The target was FlgN, a flagellar protein from Pantoea.

Target sequence: MSDTRERVKILLLDIKQDTQRYDGLTALLQQQREAMIAGNADALQQINAALLPLYQQLNDAALRRSDILQALKLASDSQGITQLLRYLPVPLAQQVESWWRTLEINARECQQLNARNGVLLTMQQETLESLTGAPSRTFVYSR

Starting nanobody sequence: EVQLVESGGGVVQPGGSLRLSCVASRIAISSLVMAWYRQTPGNQRDWLATILPAGAINYADSVKGRFTVSRDNAKNTVYLQMNSLRPEDTALYYCRDLVHPYWGQGTLVTVSS

In silico complex, binder last:
């Protein structure tokens, strides 16, 4: 079916593009950490503004991927990608598998970088509490 | 395994308010890129808001001024405070980690007179 081939093309292009998006995300998360250590609030604001569109693009691609896999009656996770590879010519299947594995590695790396930056924020808030005697800012306002 | 559990949904009249919760297990909520989404009866998924580990928050234009995100690291929870609710806000609301997008069950919000 031509619709099936077009959906598969979109899925594969999204996977390829997401590997590039994760590269940009990793670089921004390292810059975020450096700005946090330096106390550079202006840099943090600019870095956060650049991060948000990348996360939205990754999520939009993930939702399209889930919808396409579901329309193909495949699992909506990594098993669905593995199932799809069986229907591709071998050279293309190998390339897509390589992109997918890279994407999974990059996603885990970004989670680890986010976790480190979250811990750093917590430590900075606790240090301020220790120096001032004031409670750390974990939940200040709930209107 | 990491799990995200939404709660706080219910039936409310137009103009009312609800506060939704997203509780994380086996991972610190402060390390996640958390986003709120909703799915309407037409199977349309709307992004509502995102909060970064470093504290920055961004909102969709459709909910700015009515919805507020907050995070309580001690309770491992992200909240969505929804005010001035309208019938078109009726949806299944759910939270996601945008780095590892897993599906949760969501919590239903119905706004009806």
């Amino acid at each position: 079916m031509s619709d099936t081939r077009e959906r598969v093309k979109i899925l594969l292009l999204d996977i390829k593009q997401d590997t590039q998006r994760y590269d940009g995300l990793t670089a921004l998360l390292q810059q975020q950490r450096e700005a946090m250590i330096a106390g550079n609030a202006d840099a943090l604001q600019q870095i956060n503004a650049a991060l948000l569109p990348l996360y939205q693009q990754l999520n939009d691609a993930a939702l399209r991927r889930s919808d396409i896999l579901q329309a193909l009656k495949l699992a909506s996770d990594s098993q669905g990608i593995t199932q799809l590879l069986r229907y591709l010519p071998v050279p293309l299947a190998q390339q897509v598998e390589s992109w997918w594995r890279t994407l999974e590695i990059n996603a885990r790396e970004c989670q680890q970088l986010n976790a480190r930056n979250g811990v750093l924020l917590t430590m900075q808030q606790e240090t301020l509490e220790s120096l001032t005697g004031a409670p750390s800012r974990t939940f200040v306002y709930s209107r | 395994e990491v799990q995200l559990v939404e709660s706080g949904g219910g039936v409310v009249q137009p103009g009312g308010s609800l506060r939704l919760s997203c509780v994380a297990s086996r991972i610190a909520i402060s390390s996640l890129v958390m986003a709120w989404y909703r799915q309407t009866p037409g199977n349309q998924r709307d992004w509502l808001a995102t909060i970064l580990p470093a504290g920055a928050i961004n909102y969709a234009d459709s909910v700015k001024g009515r919805f507020t995100v907050s995070r309580d690291n001690a309770k491992n929870t992200v909240y969505l405070q929804m005010n001035s609710l309208r019938p078109e806000d009726t949806a299944l609301y759910y939270c996601r980690d945008l780095v590892h997008p897993y599906w949760g069950q969501g919590t239903l919000v119905t706004v009806s007179s």

Every structure and binding effect described here was predicted by computer, not measured.

## Candidate 1: Leu98, Val99 and Tyr102

Putting isoleucine in place of Leu98, leucine in place of Val99 and aspartate in place of Tyr102, all in the binder's CDR3 loop, strengthened predicted binding. Ile98 stayed against target Asn59 but left Tyr55, and Leu99 kept the backbone hydrogen bond to target Tyr22. Where Tyr102 had lacked a steady partner, Asp102 touched target Asp77 and hydrogen-bonded to Ser78. The pose also shifted, so no single edit could yet take credit. This became the working design.

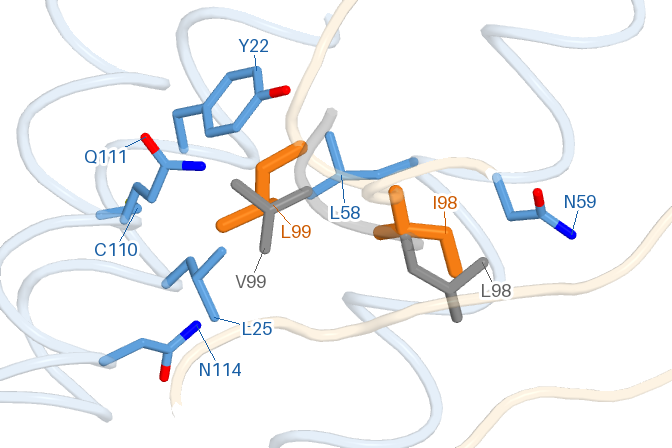
Leucine in place of Val99 and isoleucine in place of Leu98, with old side chains gray, new ones orange, and target residues including Tyr22 and Asn59 blue. Throughout, dashed lines are the polar contacts of just the one model drawn; some don't hold up in repeat predictions, and the text doesn't count them.

## Candidate 2: Ala56

With asparagine in place of Ala56, binding was expected to stay about the same. Neither side chain at this CDR2 position made lasting contact with FlgN, and the edit was dropped.

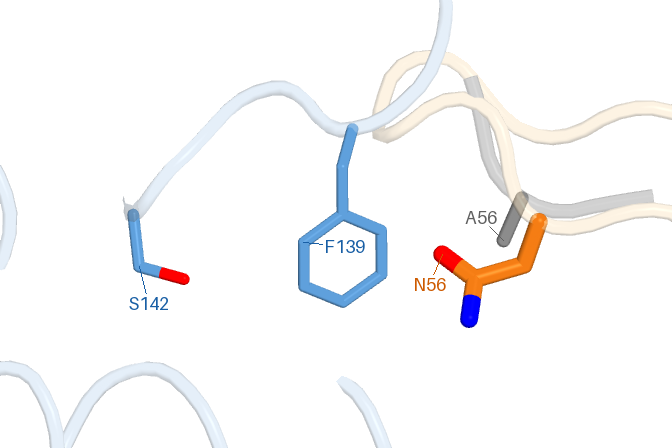
Asparagine in place of Ala56, with target Phe139 and Ser142.

## Candidate 3: Ile27, Asn58 and Leu99

After putting serine in place of Ile27, tyrosine in place of Asn58 and methionine in place of Leu99, predicted affinity was sharply reduced. No reliable pose emerged. Leu99, against target Cys110 and Gln111, had been the most engaged of the three, making its replacement a plausible but unproven cause.

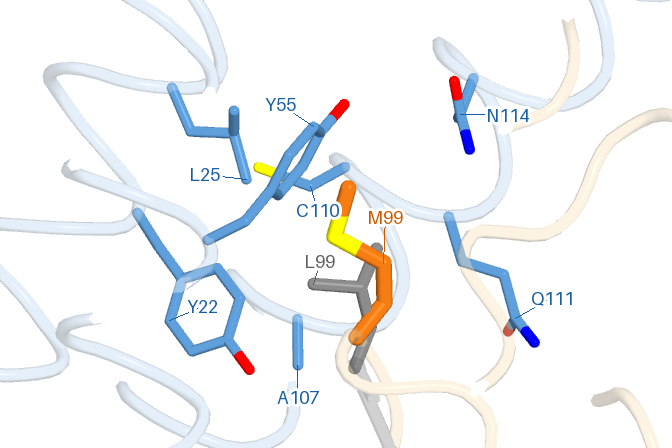
Methionine in place of Leu99, with target Tyr22, Cys110 and Gln111.

## Candidate 4: Leu99

When threonine went in place of Leu99, computed affinity fell steeply. The binder took a different pose, and position 99 lost its hold on target Tyr22, Cys110 and Gln111. Threonine resembles the original valine in size, so its polar hydroxyl may have suited this largely nonpolar pocket poorly.

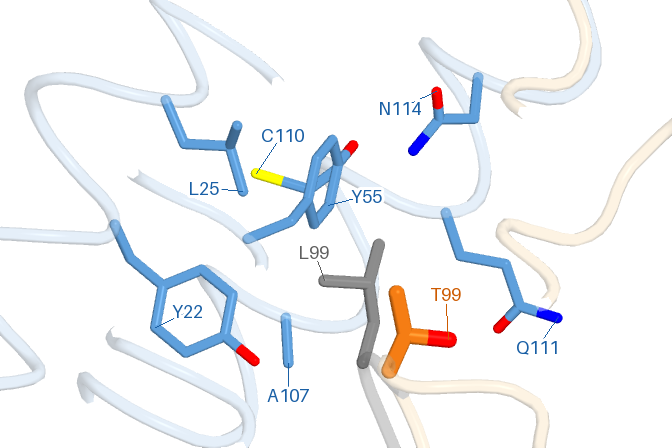
Threonine in place of Leu99, with target Tyr22, Leu25 and Cys110.

## Candidate 5: Ile98

Asparagine in place of Ile98 seemed to hurt modelled binding badly. Isoleucine had rested against target Asn59, whereas the edited binder could not be placed with confidence. Although that neighbor is polar, the position probably needed nonpolar bulk.

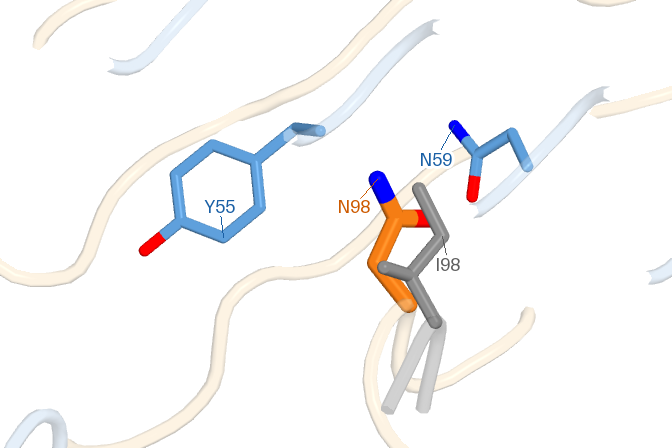
Asparagine in place of Ile98, with target Tyr55 and Asn59.

## Candidate 6: Pro53

Putting serine in place of Pro53 preserved predicted binding. Both residues only grazed target Asn114 from CDR2, suggesting that little depended on proline's rigid ring. The working design kept Pro53.

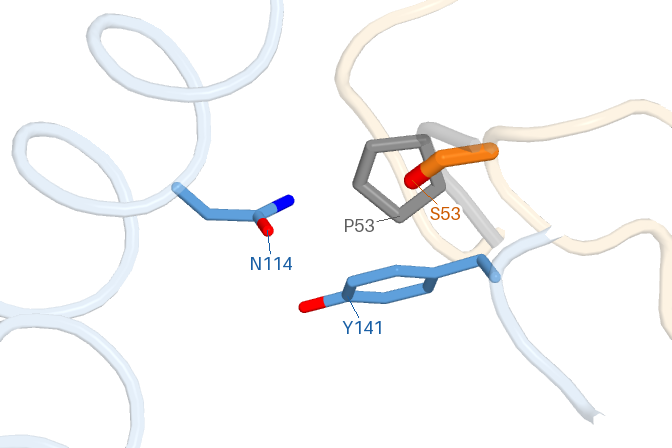
Serine in place of Pro53, with target Asn114 and Tyr141.

## Candidate 7: Arg96

With phenylalanine in place of Arg96, binding was expected to weaken greatly. This CDR3 arginine had sat near target Arg65, another positive charge, yet removing the apparent repulsion left no trustworthy pose. The contacts did not explain the loss.

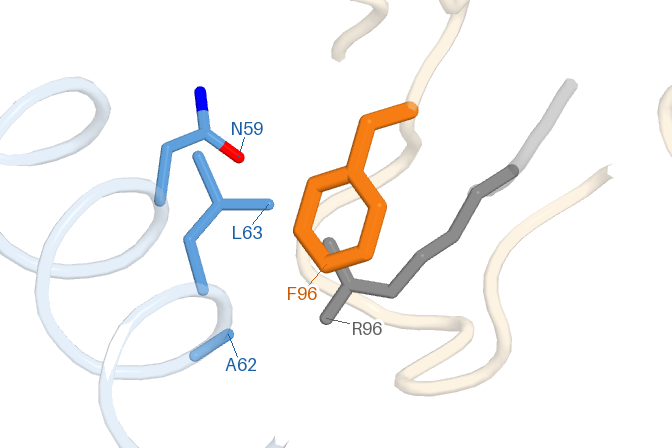
Phenylalanine in place of Arg96, with target Asn59, Ala62 and Leu63.

## Candidate 8: Leu32

Predicted affinity with tyrosine in place of Leu32 was essentially unchanged. The CDR1 leucine had no steady target partner, and tyrosine merely brushed target Gln111. Binder Ile98 picked up contact with target Tyr55, but the edit was not kept.

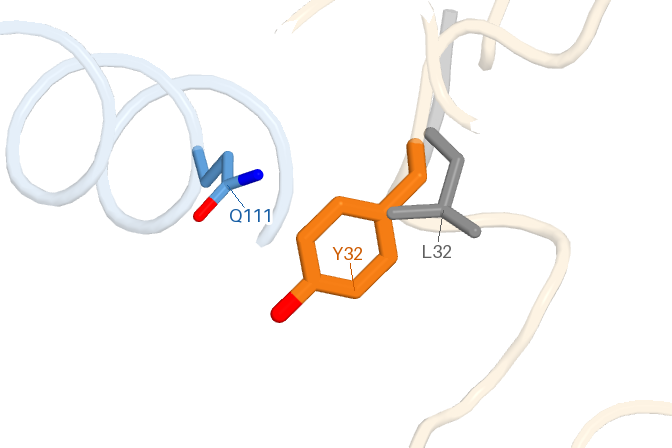
Tyrosine in place of Leu32, with target Gln111.

## Candidate 9: Ile98

When leucine went back in place of Ile98, modelled affinity fell sharply. Both isomers touched target Asn59, but the pose shifted, costing binder Leu99 its backbone hydrogen bond to target Tyr22. Isoleucine branches closer to the backbone, which may have held the loop in a shape that greasiness alone could not.

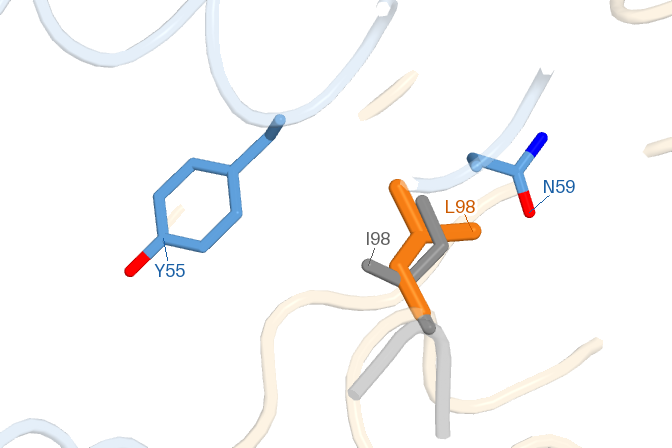
Leucine in place of Ile98, with target Tyr55 and Asn59.

## Candidate 10: Pro101

The consequence of glycine in place of Pro101 was weaker predicted binding. This CDR3 proline had leaned on target Trp100; glycine lost that contact, and the binder shifted. The missing nonpolar surface, a looser backbone or both could have been responsible.

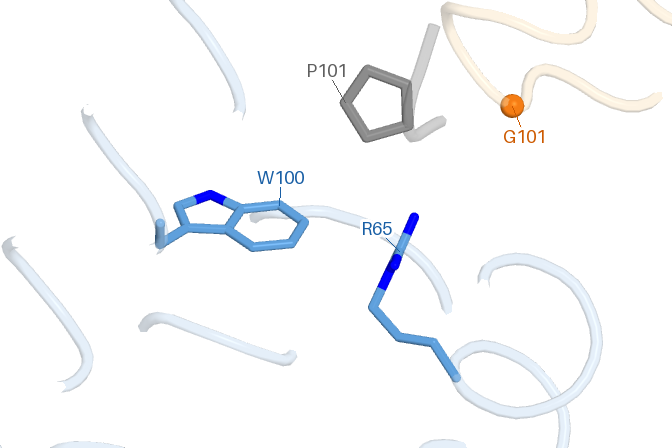
Glycine in place of Pro101, with target Arg65 and Trp100.

## Candidate 11: Val33, Leu52 and Asp97

With isoleucine in place of Val33, threonine in place of binder Leu52 and asparagine in place of Asp97, binding was expected to weaken. As the pose shifted, position 33 traded target Tyr55 for Gln124, and position 52 skimmed target Leu121 instead of target Leu52. Asn97 retained the hydrogen bond to target Gln111. The edits' individual effects could not be separated.

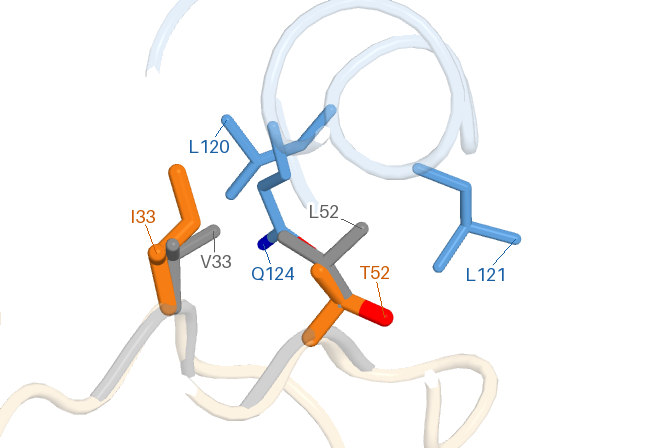
Isoleucine in place of Val33 and threonine in place of Leu52, with the old binder overlaid on the new pose beside target Leu121 and Gln124.

## Candidate 12: Pro101

Computed affinity with leucine in place of Pro101 improved. Proline had reached only target Trp100, while leucine also met target Leu103 and Glu104. The longer nonpolar side chain probably covered this helix face more fully. This became the working design.

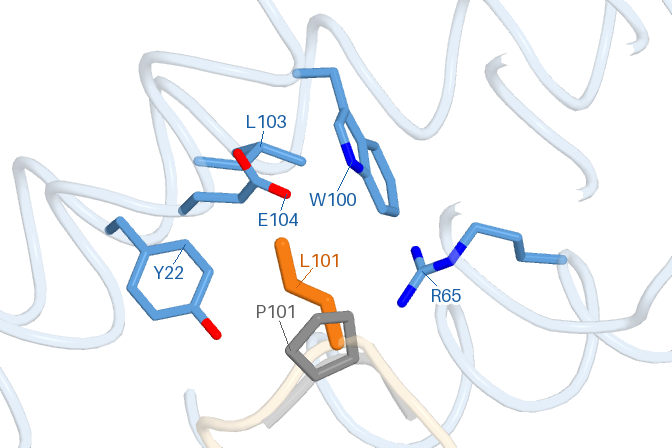
Leucine in place of Pro101, with target Trp100, Leu103 and Glu104.

## Candidate 13: Asp102

When tyrosine returned in place of Asp102, predicted affinity dropped steeply. The hydrogen bonds to target Ser78 vanished, the pose shifted, and tyrosine found no lasting partner. Its bulky ring apparently could not engage that target loop as aspartate had.

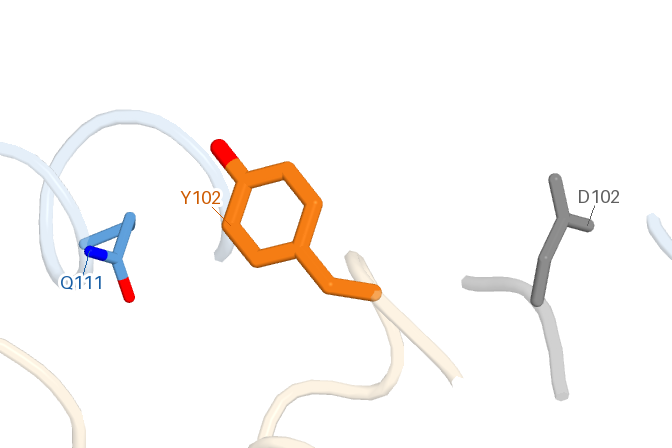
Tyrosine in place of Asp102, with the old binder overlaid on the new pose and target Gln111 shown.

## Candidate 14: Asp97

Lysine in place of Asp97 appeared to damage computed binding severely. The hydrogen bond to target Gln111 dwindled to a glancing touch, and in the shifted pose binder Leu99 left target Cys110. Lysine's length or reversed charge may have unsettled CDR3.

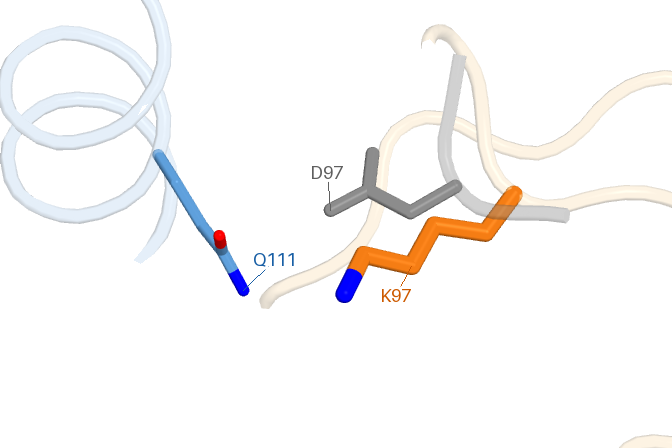
Lysine in place of Asp97, with target Gln111.

## Candidate 15: Leu101

Putting lysine in place of Leu101 greatly weakened predicted binding. Both lay against target Trp100, Leu103 and Glu104, so the contacts alone gave no explanation. One possibility was the cost of partly burying a charge.

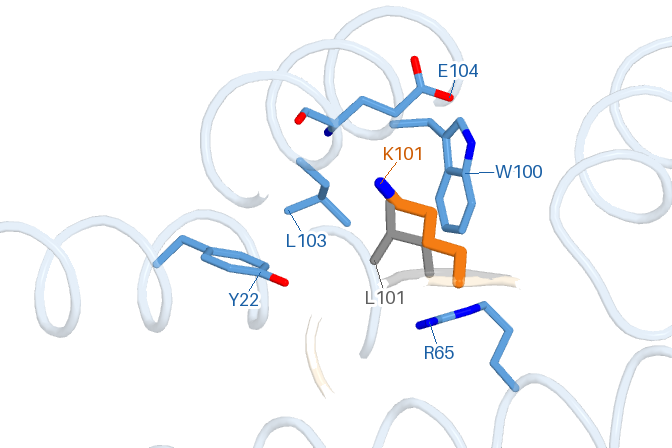
Lysine in place of Leu101, with target Trp100, Leu103 and Glu104.

## Candidate 16: Asp102

With glutamine in place of Asp102, binding was expected to hold roughly steady. Glutamine kept the hydrogen bonds to target Ser78 while shedding both the contact and the like-charge pairing with target Asp77. Hydrogen bonding thus seemed to matter more than negative charge. The working design retained Asp102.

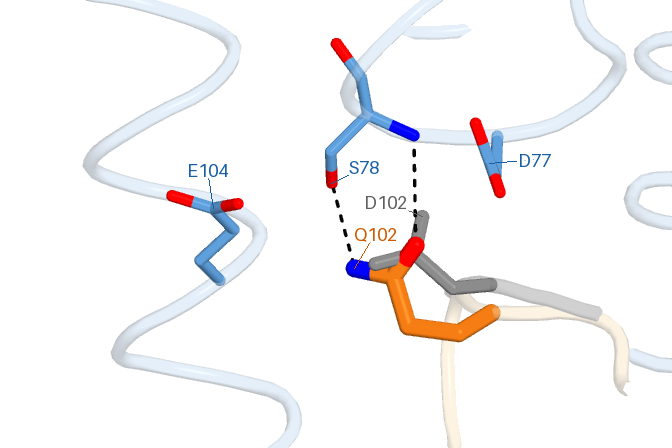
Glutamine in place of Asp102, with target Asp77 and Ser78.

## Candidate 17: His100

Modelled affinity with glycine in place of His100 improved. Histidine had only brushed target Gln111, and glycine lightly touched that residue and target Tyr22. The gain may have been indirect, with a smaller, more flexible residue letting the binder settle: binder Ser31 gained a backbone hydrogen bond to target Asn114, and binder Leu99 reached Asn114 while giving up packing against Tyr22. This became the working design.

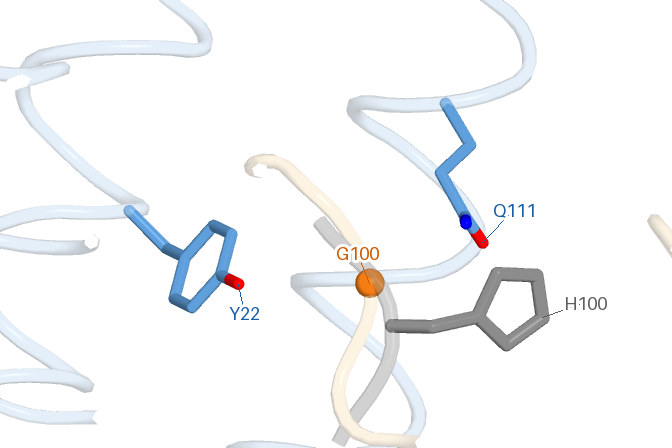
Glycine in place of His100, with target Tyr22 and Gln111.

## Candidate 18: Ile27, Leu52 and Ile57

Tyrosine in place of Ile27, phenylalanine in place of binder Leu52 and methionine in place of Ile57 together seemed neutral for predicted binding. Position 27 stayed on target Ala115, Phe52 kept target Tyr55 while exchanging target Leu52 for Tyr141, and position 57 remained unengaged. The rings largely preserved or swapped contacts, and the edits were not kept.

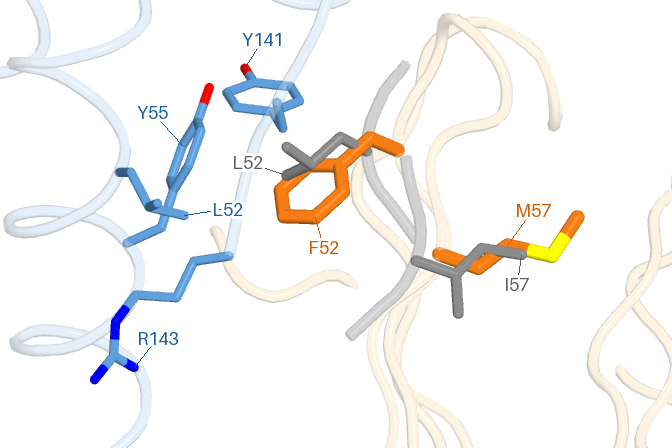
Phenylalanine in place of binder Leu52 and methionine in place of Ile57, with target Leu52, Tyr55 and Tyr141.

## What the predictions favored

The best design was candidate 17, predicted to bind far better than the starting nanobody. It carried Ile98, Leu99, Gly100, Leu101 and Asp102, all in CDR3.

Final sequence: EVQLVESGGGVVQPGGSLRLSCVASRIAISSLVMAWYRQTPGNQRDWLATILPAGAINYADSVKGRFTVSRDNAKNTVYLQMNSLRPEDTALYYCRDILGLDWGQGTLVTVSS

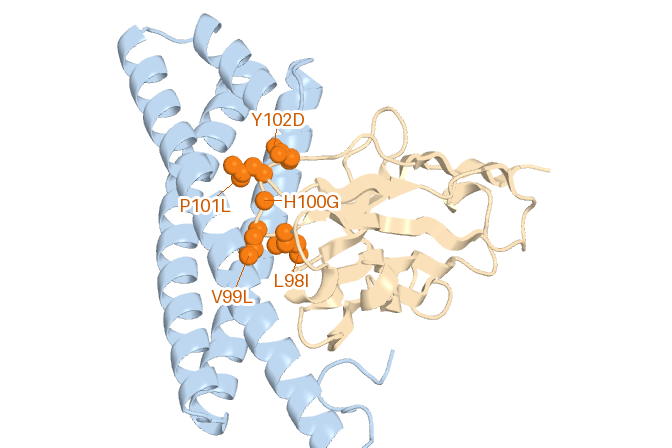
The final complex, with FlgN pale blue, the binder pale orange and side chains that differ from the start as orange spheres.

Against FlgN, the predictions favored a CDR3 that presented well-shaped nonpolar side chains to the target's helices. That meant isoleucine at 98 against target Tyr55 and Asn59, and leucine at 101 against target Trp100, Leu103 and Glu104. It also meant leucine at 99 among target Leu25, Tyr55 and Cys110, with its backbone bonded to target Tyr22, and a compact glycine at 100.

On either side, they favored polar residues: Arg96, Asp97 bonded to target Gln111, and aspartate or glutamine at 102, although the bonds to target Ser78 were not among the final model's steady contacts. Beyond CDR3, binder Ser31 met target Asn114 and binder Val33 met target Tyr55. Framework Tyr37, Gln39, Gln44 and Arg45, never edited, added hydrogen bonds along the target helix from Asn59 to Gln70.

The edits tried at binder positions 32, 53 and 56 made little difference. The choices to avoid, by these predictions, were phenylalanine at 96, lysine at 97, asparagine or even leucine at 98, threonine at 99, glycine or lysine at 101, and tyrosine at 102.